Side-chain swaps in a nanobody against a DinB-like protein

The target is a DinB-like domain-containing protein from Bacteroidota. Its binding site combines a helical face, rich in histidines and acidic residues, with short strands and nearby loops.

Target sequence, possibly one domain of the protein: MPEIIQQLDHLLERGTELIKNSSENELKFKPLPDKWSKKEILGHLIDSGIHNLQRFTEIQFETKPYKIRKYNQNELVNVNHYNEASSEEILSFWLAINERIKKVIELQDEQTLAYQIEIGKAEKSDFKFLIEDYVHHMEHHLHQIAKSHN

Starting nanobody (VHH) sequence: EVQLVESGGRLVRTGGSLRLSCAASGFTSPIPYTGWFRQAPGKEREVVAAIFSPGGNPTHASFVKGRFTISRDNAKNTVYLQMNSLKPEDTAVYYCAARTEGGYGLNILFDYWGQGTQVTVSS

In silico complex, binder last:
């Protein structure tokens, strides 16, 4: 896991730079009514962090294969009003969640990383995949935040 | 209509290599998240690898242990699975799957599935 932890550190630094170097107007801009602003994308990453921190901790003691519960990402972004939130507040929260996640990942070993998970209707995967997918999902969305918009 | 079509599955010897292809058609926008799954006889379907698009790093299942690599060609709208150092336990039907509404990873189920391609690894 050292490689994925280094990648997570890099993404947290990159995300901080992206948010701090953007104006509020840029962060709040919605390209279309049904598309997320950069601030809302960061909010989605907060929601991803909350739910995955729960998954990463619960798998330690819940029945395996651990059943992944999906969350309604669009509804969560809407009800949290991320676009109206302080950029400093949501950036701070995103970073704090991920510092906790990093500590949990650091505690995993070969045995725990092999814990089985169930995704979708009955598709199987493992804890290592879940952790790496979390980090790659963050990378995907930070790439979206980095793109310019009209 | 939306289609995923796998190809490249065949019989190979232990230690051999194969490349599977998944051609995507009928999608109105780039596919943000694609994966390979496999199902051996009498077993549950399991993830092999997944990749976010564009520019995403691939994620591979633990059992892959560096032997398989998922990749994509955006120009051809095609996803590949390069399989090296094949073992008899890799014998399975391999399925391509896609999620079309954002790149949400394991939060959201795959919406589209191919018909599968058989890979058989002999001793």

All structures and binding effects described here are computed, not measured. Numbering is sequential along each chain and follows no antibody scheme. Each trial makes one or more swaps in the binder and is compared with the reference, the best design so far, which is initially the starting nanobody.

Q: Binder Ser53 in CDR2 only grazes target His140. What does S53G do?

A: Predicted binding is weaker. Gly53 has no lasting contact with the target, although CDR3 gains contacts with target Gln73 and Asp133. Glycine may make CDR2 too flexible.

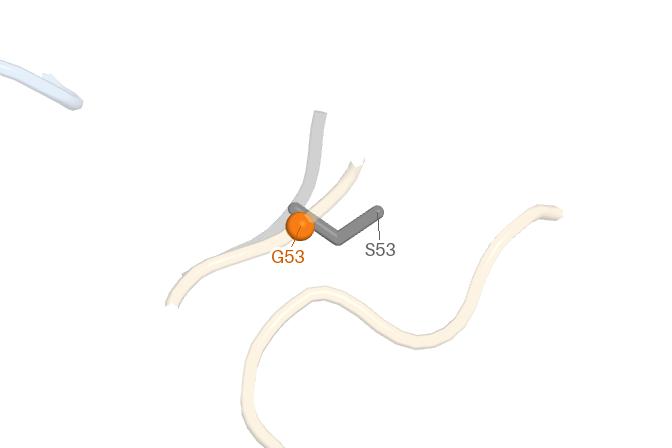
The S53G site, with no target residue near enough to draw; close-ups show old side chains in gray, new ones in orange and target residues in blue. Each close-up shows one of several predicted models, with close polar atoms joined by dashes; the discussion ignores those that don't recur across predictions.

Q: Binder Tyr104 in CDR3 lightly brushes target Gln73, His137 and His141. What follows from Y104F?

A: The swap is predicted to diminish binding greatly. Phe104 brushes only His137, binder Tyr33 loses its hydrogen bond to target Asp133, and binder Phe52 leaves target His137 and His140. The hydroxyl may help position the surrounding loops.

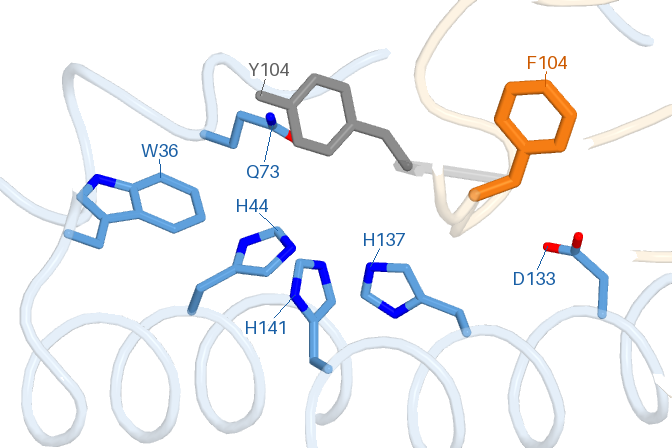
Y104F among target Trp36, His44, Gln73, Asp133, His137 and His141.

Q: Binder Tyr33 in CDR1 hydrogen-bonds to target Asp133, while binder Leu106 in CDR3 rests against target Ile119 and Leu130. How do Y33F and L106T fare together?

A: Predicted binding is much weaker. The binder shifts, with Phe33 against target Phe129 and Thr106 contacting target Arg55, Tyr71 and Gln73. Losing either the hydrogen bond or the nonpolar packing could be responsible.

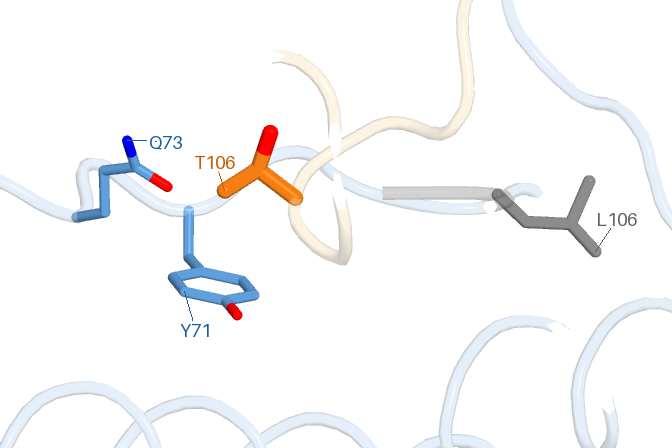
L106T near target Tyr71 and Gln73, with the old binder overlaid on the new pose.

Q: Binder Leu109 in CDR3 lies against target Gly120. What is the effect of L109I?

A: A large loss of binding is predicted. Ile109 meets target Lys70 instead, and despite new CDR3 contacts, binder Tyr33 and Phe52 lose their hold on target Asp133, His137 and His140. Branching nearer the backbone may reshape the loop.

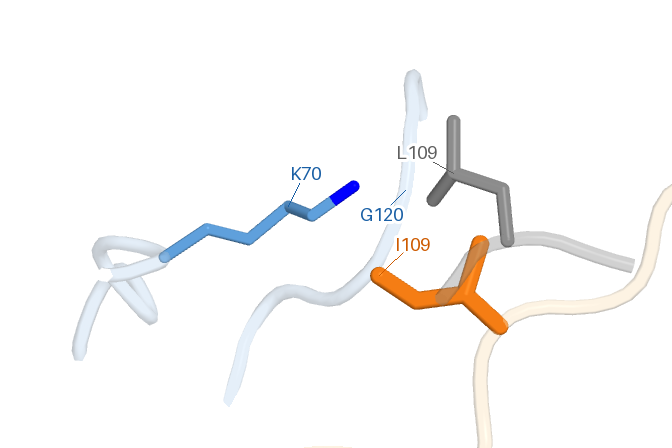
L109I with target Lys70 and Gly120, the old binder overlaid on the new pose.

Q: Binder Thr59 in CDR2 sits against target Phe129 and Glu132 and hydrogen-bonds to His136. What happens with T59R?

A: Predicted binding is far weaker. The binder cannot be placed reliably, so its new contacts are unknown. Arginine may be too long for this spot, despite the acidic residues nearby.

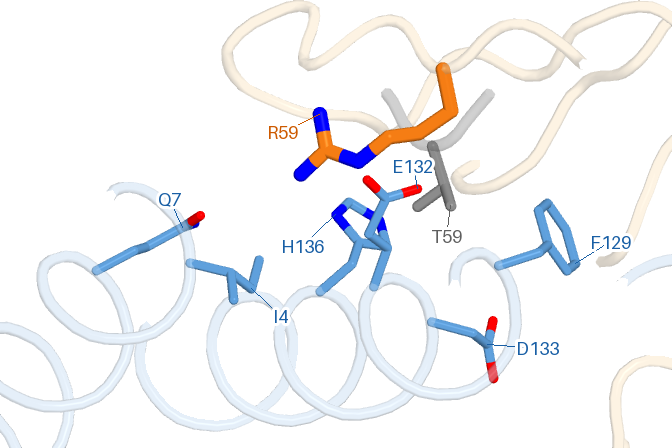
T59R with target residues including Phe129, Glu132, Asp133 and His136.

Q: Binder Pro58 in CDR2 has only marginal contact with target His136. How does P58T compare?

A: It is predicted to diminish binding. Thr58 skims target Glu132 and His136, and although contacts form elsewhere, binder Asn57 and Thr59 both lose hydrogen bonds to His136. Proline's rigidity probably keeps these neighbors aligned.

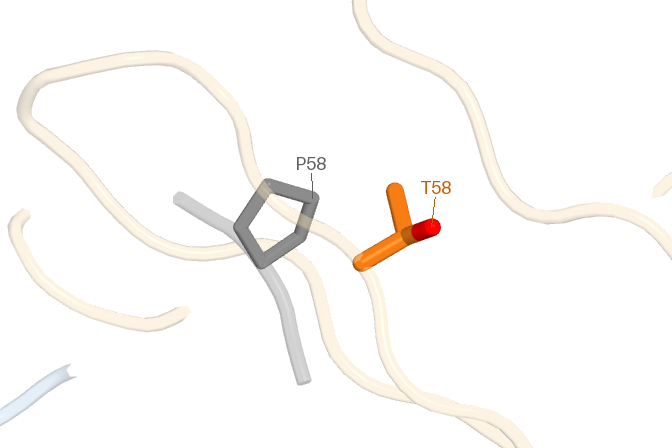
The P58T site, with no target residue near enough to draw.

Q: Binder Thr59 contacts target Phe129, Glu132 and His136. What does T59N bring?

A: Predicted binding is about the same, and the reference stays. Asn59 keeps those partners and adds a hydrogen bond to target Asp133. A compact polar side chain seems to fit, though the extra bond brings no clear benefit.

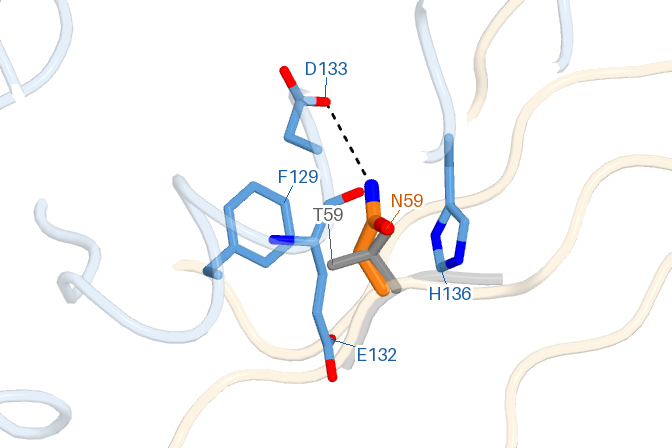
T59N beside target Phe129, Glu132, Asp133 and His136.

Q: Binder Pro32 in CDR1 and Pro58 in CDR2 graze target His140 and His136, respectively. What comes of P32H with P58H?

A: The pair is predicted to diminish binding sharply. No dependable model of the complex emerges. Removing the prolines may unsettle the loops, but neither swap can be singled out.

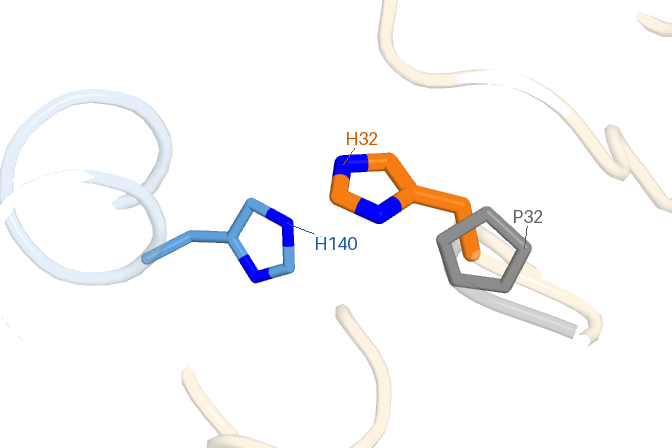
P32H near target His140, with the variant overlaid on the reference pose.

Q: Binder Tyr33 hydrogen-bonds to target Asp133. How does Y33L fare?

A: Predicted binding is weaker. Leu33 only brushes target Phe129 and Asp133, while binder Arg45 loses its salt bridge to target Glu123 and binder Phe52 leaves target His140. Tyrosine's reach and hydroxyl probably suit the aspartate better.

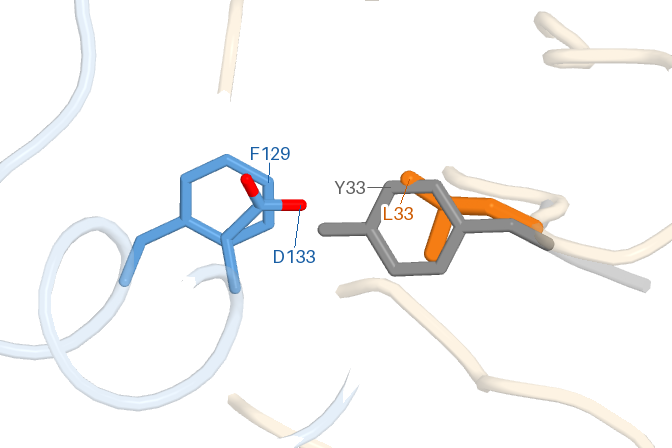
Y33L with target Phe129 and Asp133, the old binder overlaid on the new pose.

Q: In CDR2, binder Ser53 skims target His140, and binder Thr59 contacts target Phe129, Glu132 and His136. What results from combining S53R and T59R?

A: Together they are predicted to diminish binding greatly. The binder's placement is too uncertain to reveal new contacts. Since T59R alone has a similar effect, crowding at position 59 may be enough to explain this, and the role of S53R remains unknown.

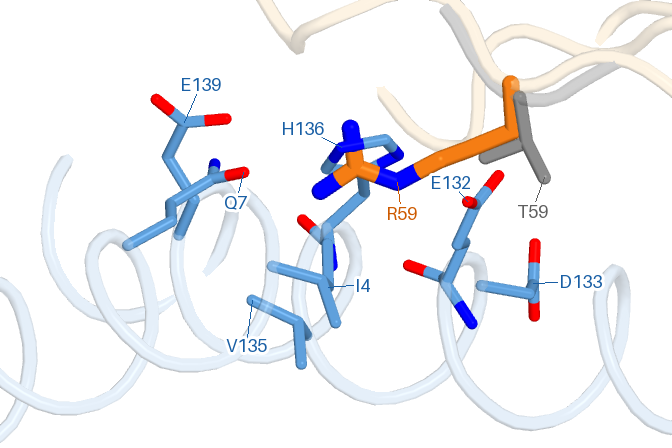
T59R with target residues including Glu132, Asp133, His136 and Glu139, the variant overlaid on the reference pose.

Q: Binder Phe52 in CDR2 nestles against target His136, His137 and His140. What does F52H do?

A: This trial gives weaker predicted binding. His52 retains only the His136 contact, suggesting that a smaller, more polar ring cannot span the histidine cluster.

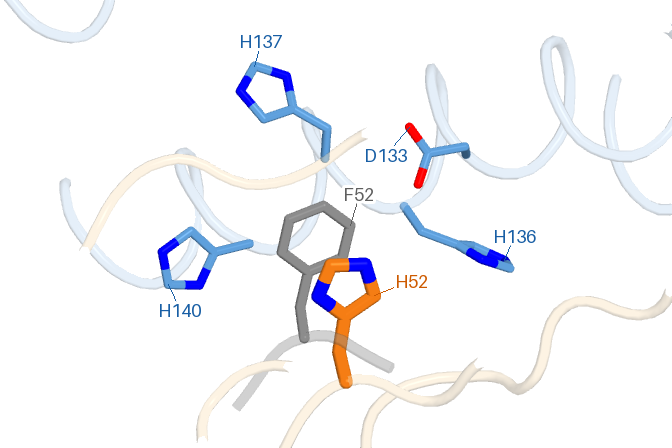
F52H facing target Asp133, His136, His137 and His140.

Q: Binder Asn57 in CDR2 rests on target His136, bonds to it through the backbone, and hydrogen-bonds to target Glu139. What follows from N57S?

A: Predicted binding is stronger, and this design becomes the reference. Ser57 keeps those contacts, adding a hydrogen bond to target Gln7 and a backbone one to Glu139. The shorter side chain may let the loop settle closer.

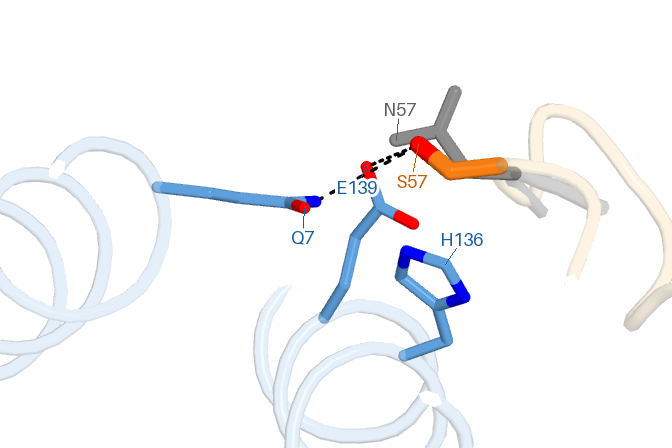
N57S with target Gln7, His136 and Glu139.

Q: In CDR3, binder Gly102 skims target Gln73, and binder Ile108 has no persistent target contact. What do G102E and I108L do together?

A: They are predicted to boost binding, and both join the reference. Glu102 hydrogen-bonds to target His140 and Gln144, and through its backbone to Gln73. Leu108 lies against target Lys70, and binder Gly103 gains a backbone hydrogen bond to target His137. CDR3 appears better anchored, though the credit cannot be divided between the swaps.

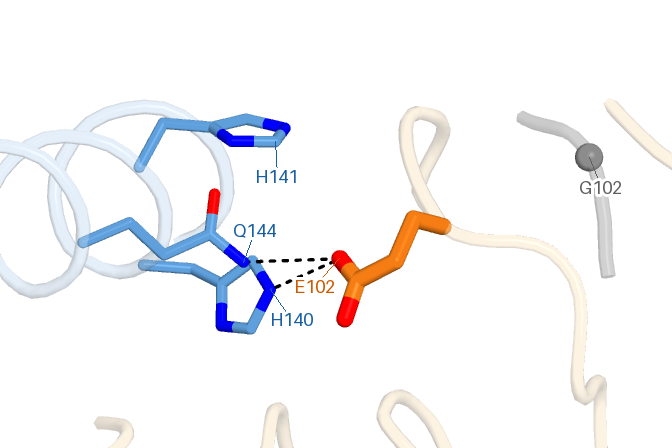
G102E with target His140, His141 and Gln144, the old binder overlaid on the new pose.

Q: Binder Leu108 now touches target Lys70. What is the effect of L108D?

A: Predicted binding hardly changes, so Leu108 stays. Asp108 keeps the contact and forms a salt bridge with the lysine, whose benefit may be offset by the cost of shedding water from both charges.

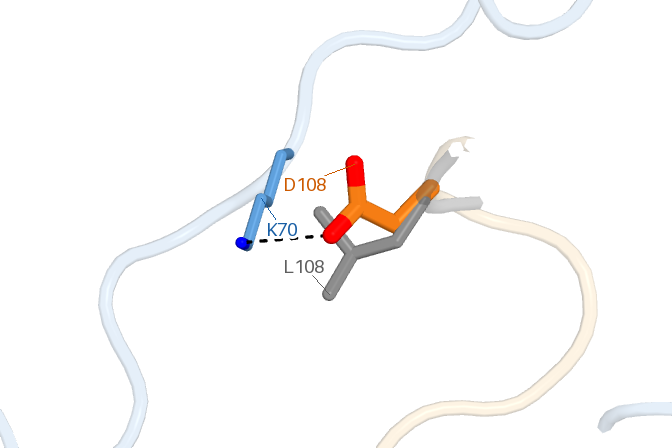
L108D beside target Lys70.

Q: Binder Gly55 in CDR2 is just within reach of target Glu139 and His143. How does G55V compare?

A: The swap leaves predicted binding essentially level and is not kept. Val55 leans on His143, while binder Ser62 loses its backbone hydrogen bond to target Asp126. The gain and loss may cancel.

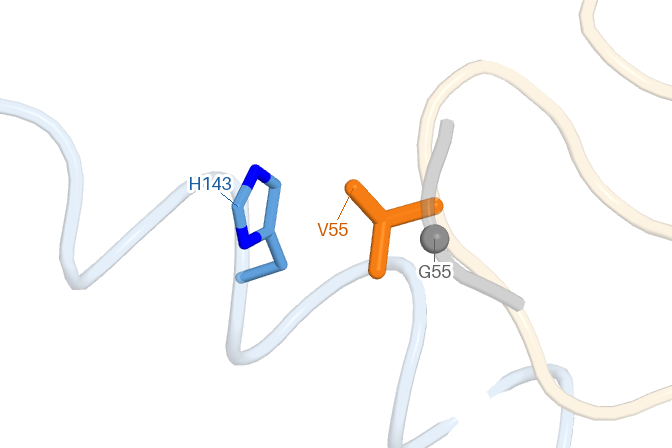
G55V beside target His143.

Q: Binder Thr59 contacts target Phe129, Glu132 and His136, and binder Gly105 in CDR3 grazes target Asp133 and His137. What happens with T59M and G105K?

A: Predicted binding is much weaker. Met59 touches the same residues without the hydrogen bond to His136, and Lys105 engages target Gln73. The binder moves, breaking the salt bridges from its Glu44 and Arg45 to target Lys124 and Glu123. Extra bulk at either position could drive the shift.

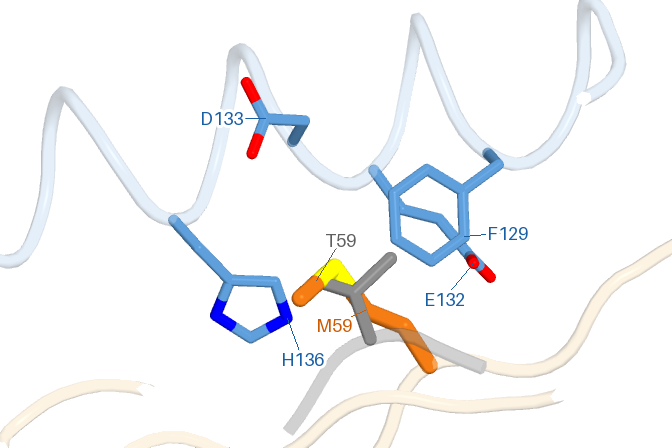
T59M with target Phe129, Glu132, Asp133 and His136.

Q: Binder Pro58 still only brushes target His136. What does P58T do in the current reference?

A: It is predicted to diminish binding greatly. Thr58 also only brushes His136, but binder Ser57 loses its backbone hydrogen bonds to target His136 and Glu139, and binder Glu102 loses its bond to target His140. Again, proline seems to matter through loop shape.

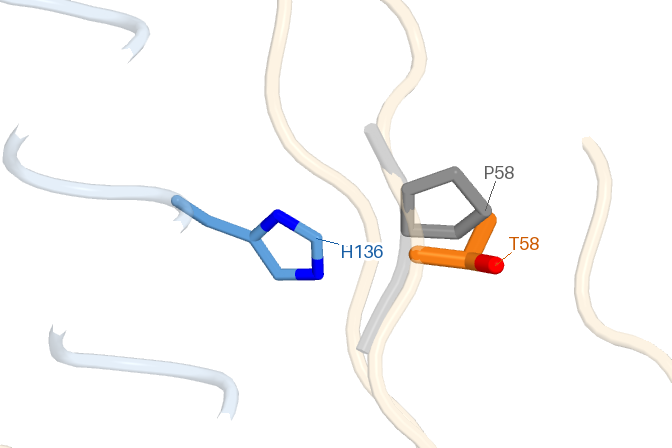
P58T beside target His136.

The best design carries N57S, G102E and I108L, and its predicted binding is far stronger than that of the start, with a confidently modelled interface.

Final sequence: EVQLVESGGRLVRTGGSLRLSCAASGFTSPIPYTGWFRQAPGKEREVVAAIFSPGGSPTHASFVKGRFTISRDNAKNTVYLQMNSLKPEDTAVYYCAARTEEGYGLNLLFDYWGQGTQVTVSS

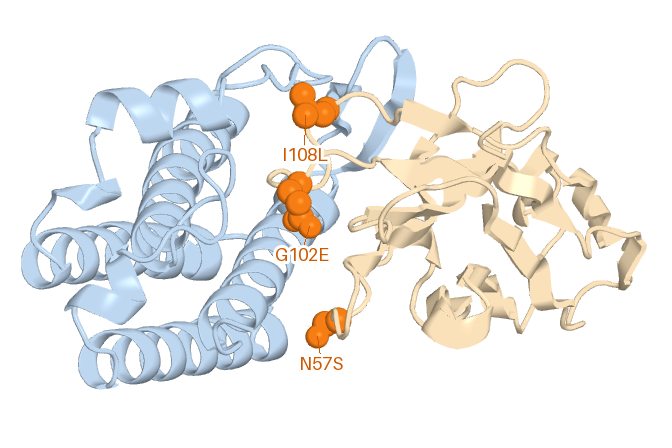
The final complex, with the target pale blue, the binder pale orange and the side chains changed by N57S, G102E and I108L as orange spheres.

On the target's helical face, the predictions favor a binder with Tyr33 bonding to target Asp133, Phe52 spanning the histidines, and compact polar residues near target His136: serine at binder position 57, and threonine or asparagine at 59. Along the target strand, binder framework residues 44 to 47 supply salt bridges and backbone pairing around Glu123 and Lys124, though no trial swaps them. In CDR3, the predictions favor keeping Tyr104 and Leu109 and pairing Glu102 with leucine or aspartate at 108.

They disfavor arginine at binder position 59, glycine at 53 and replacing Pro58, as well as the pairs Y33F with L106T and T59M with G105K. Even mild swaps at lightly contacting positions can cost predicted binding, probably by disturbing the loops that present the main contacts.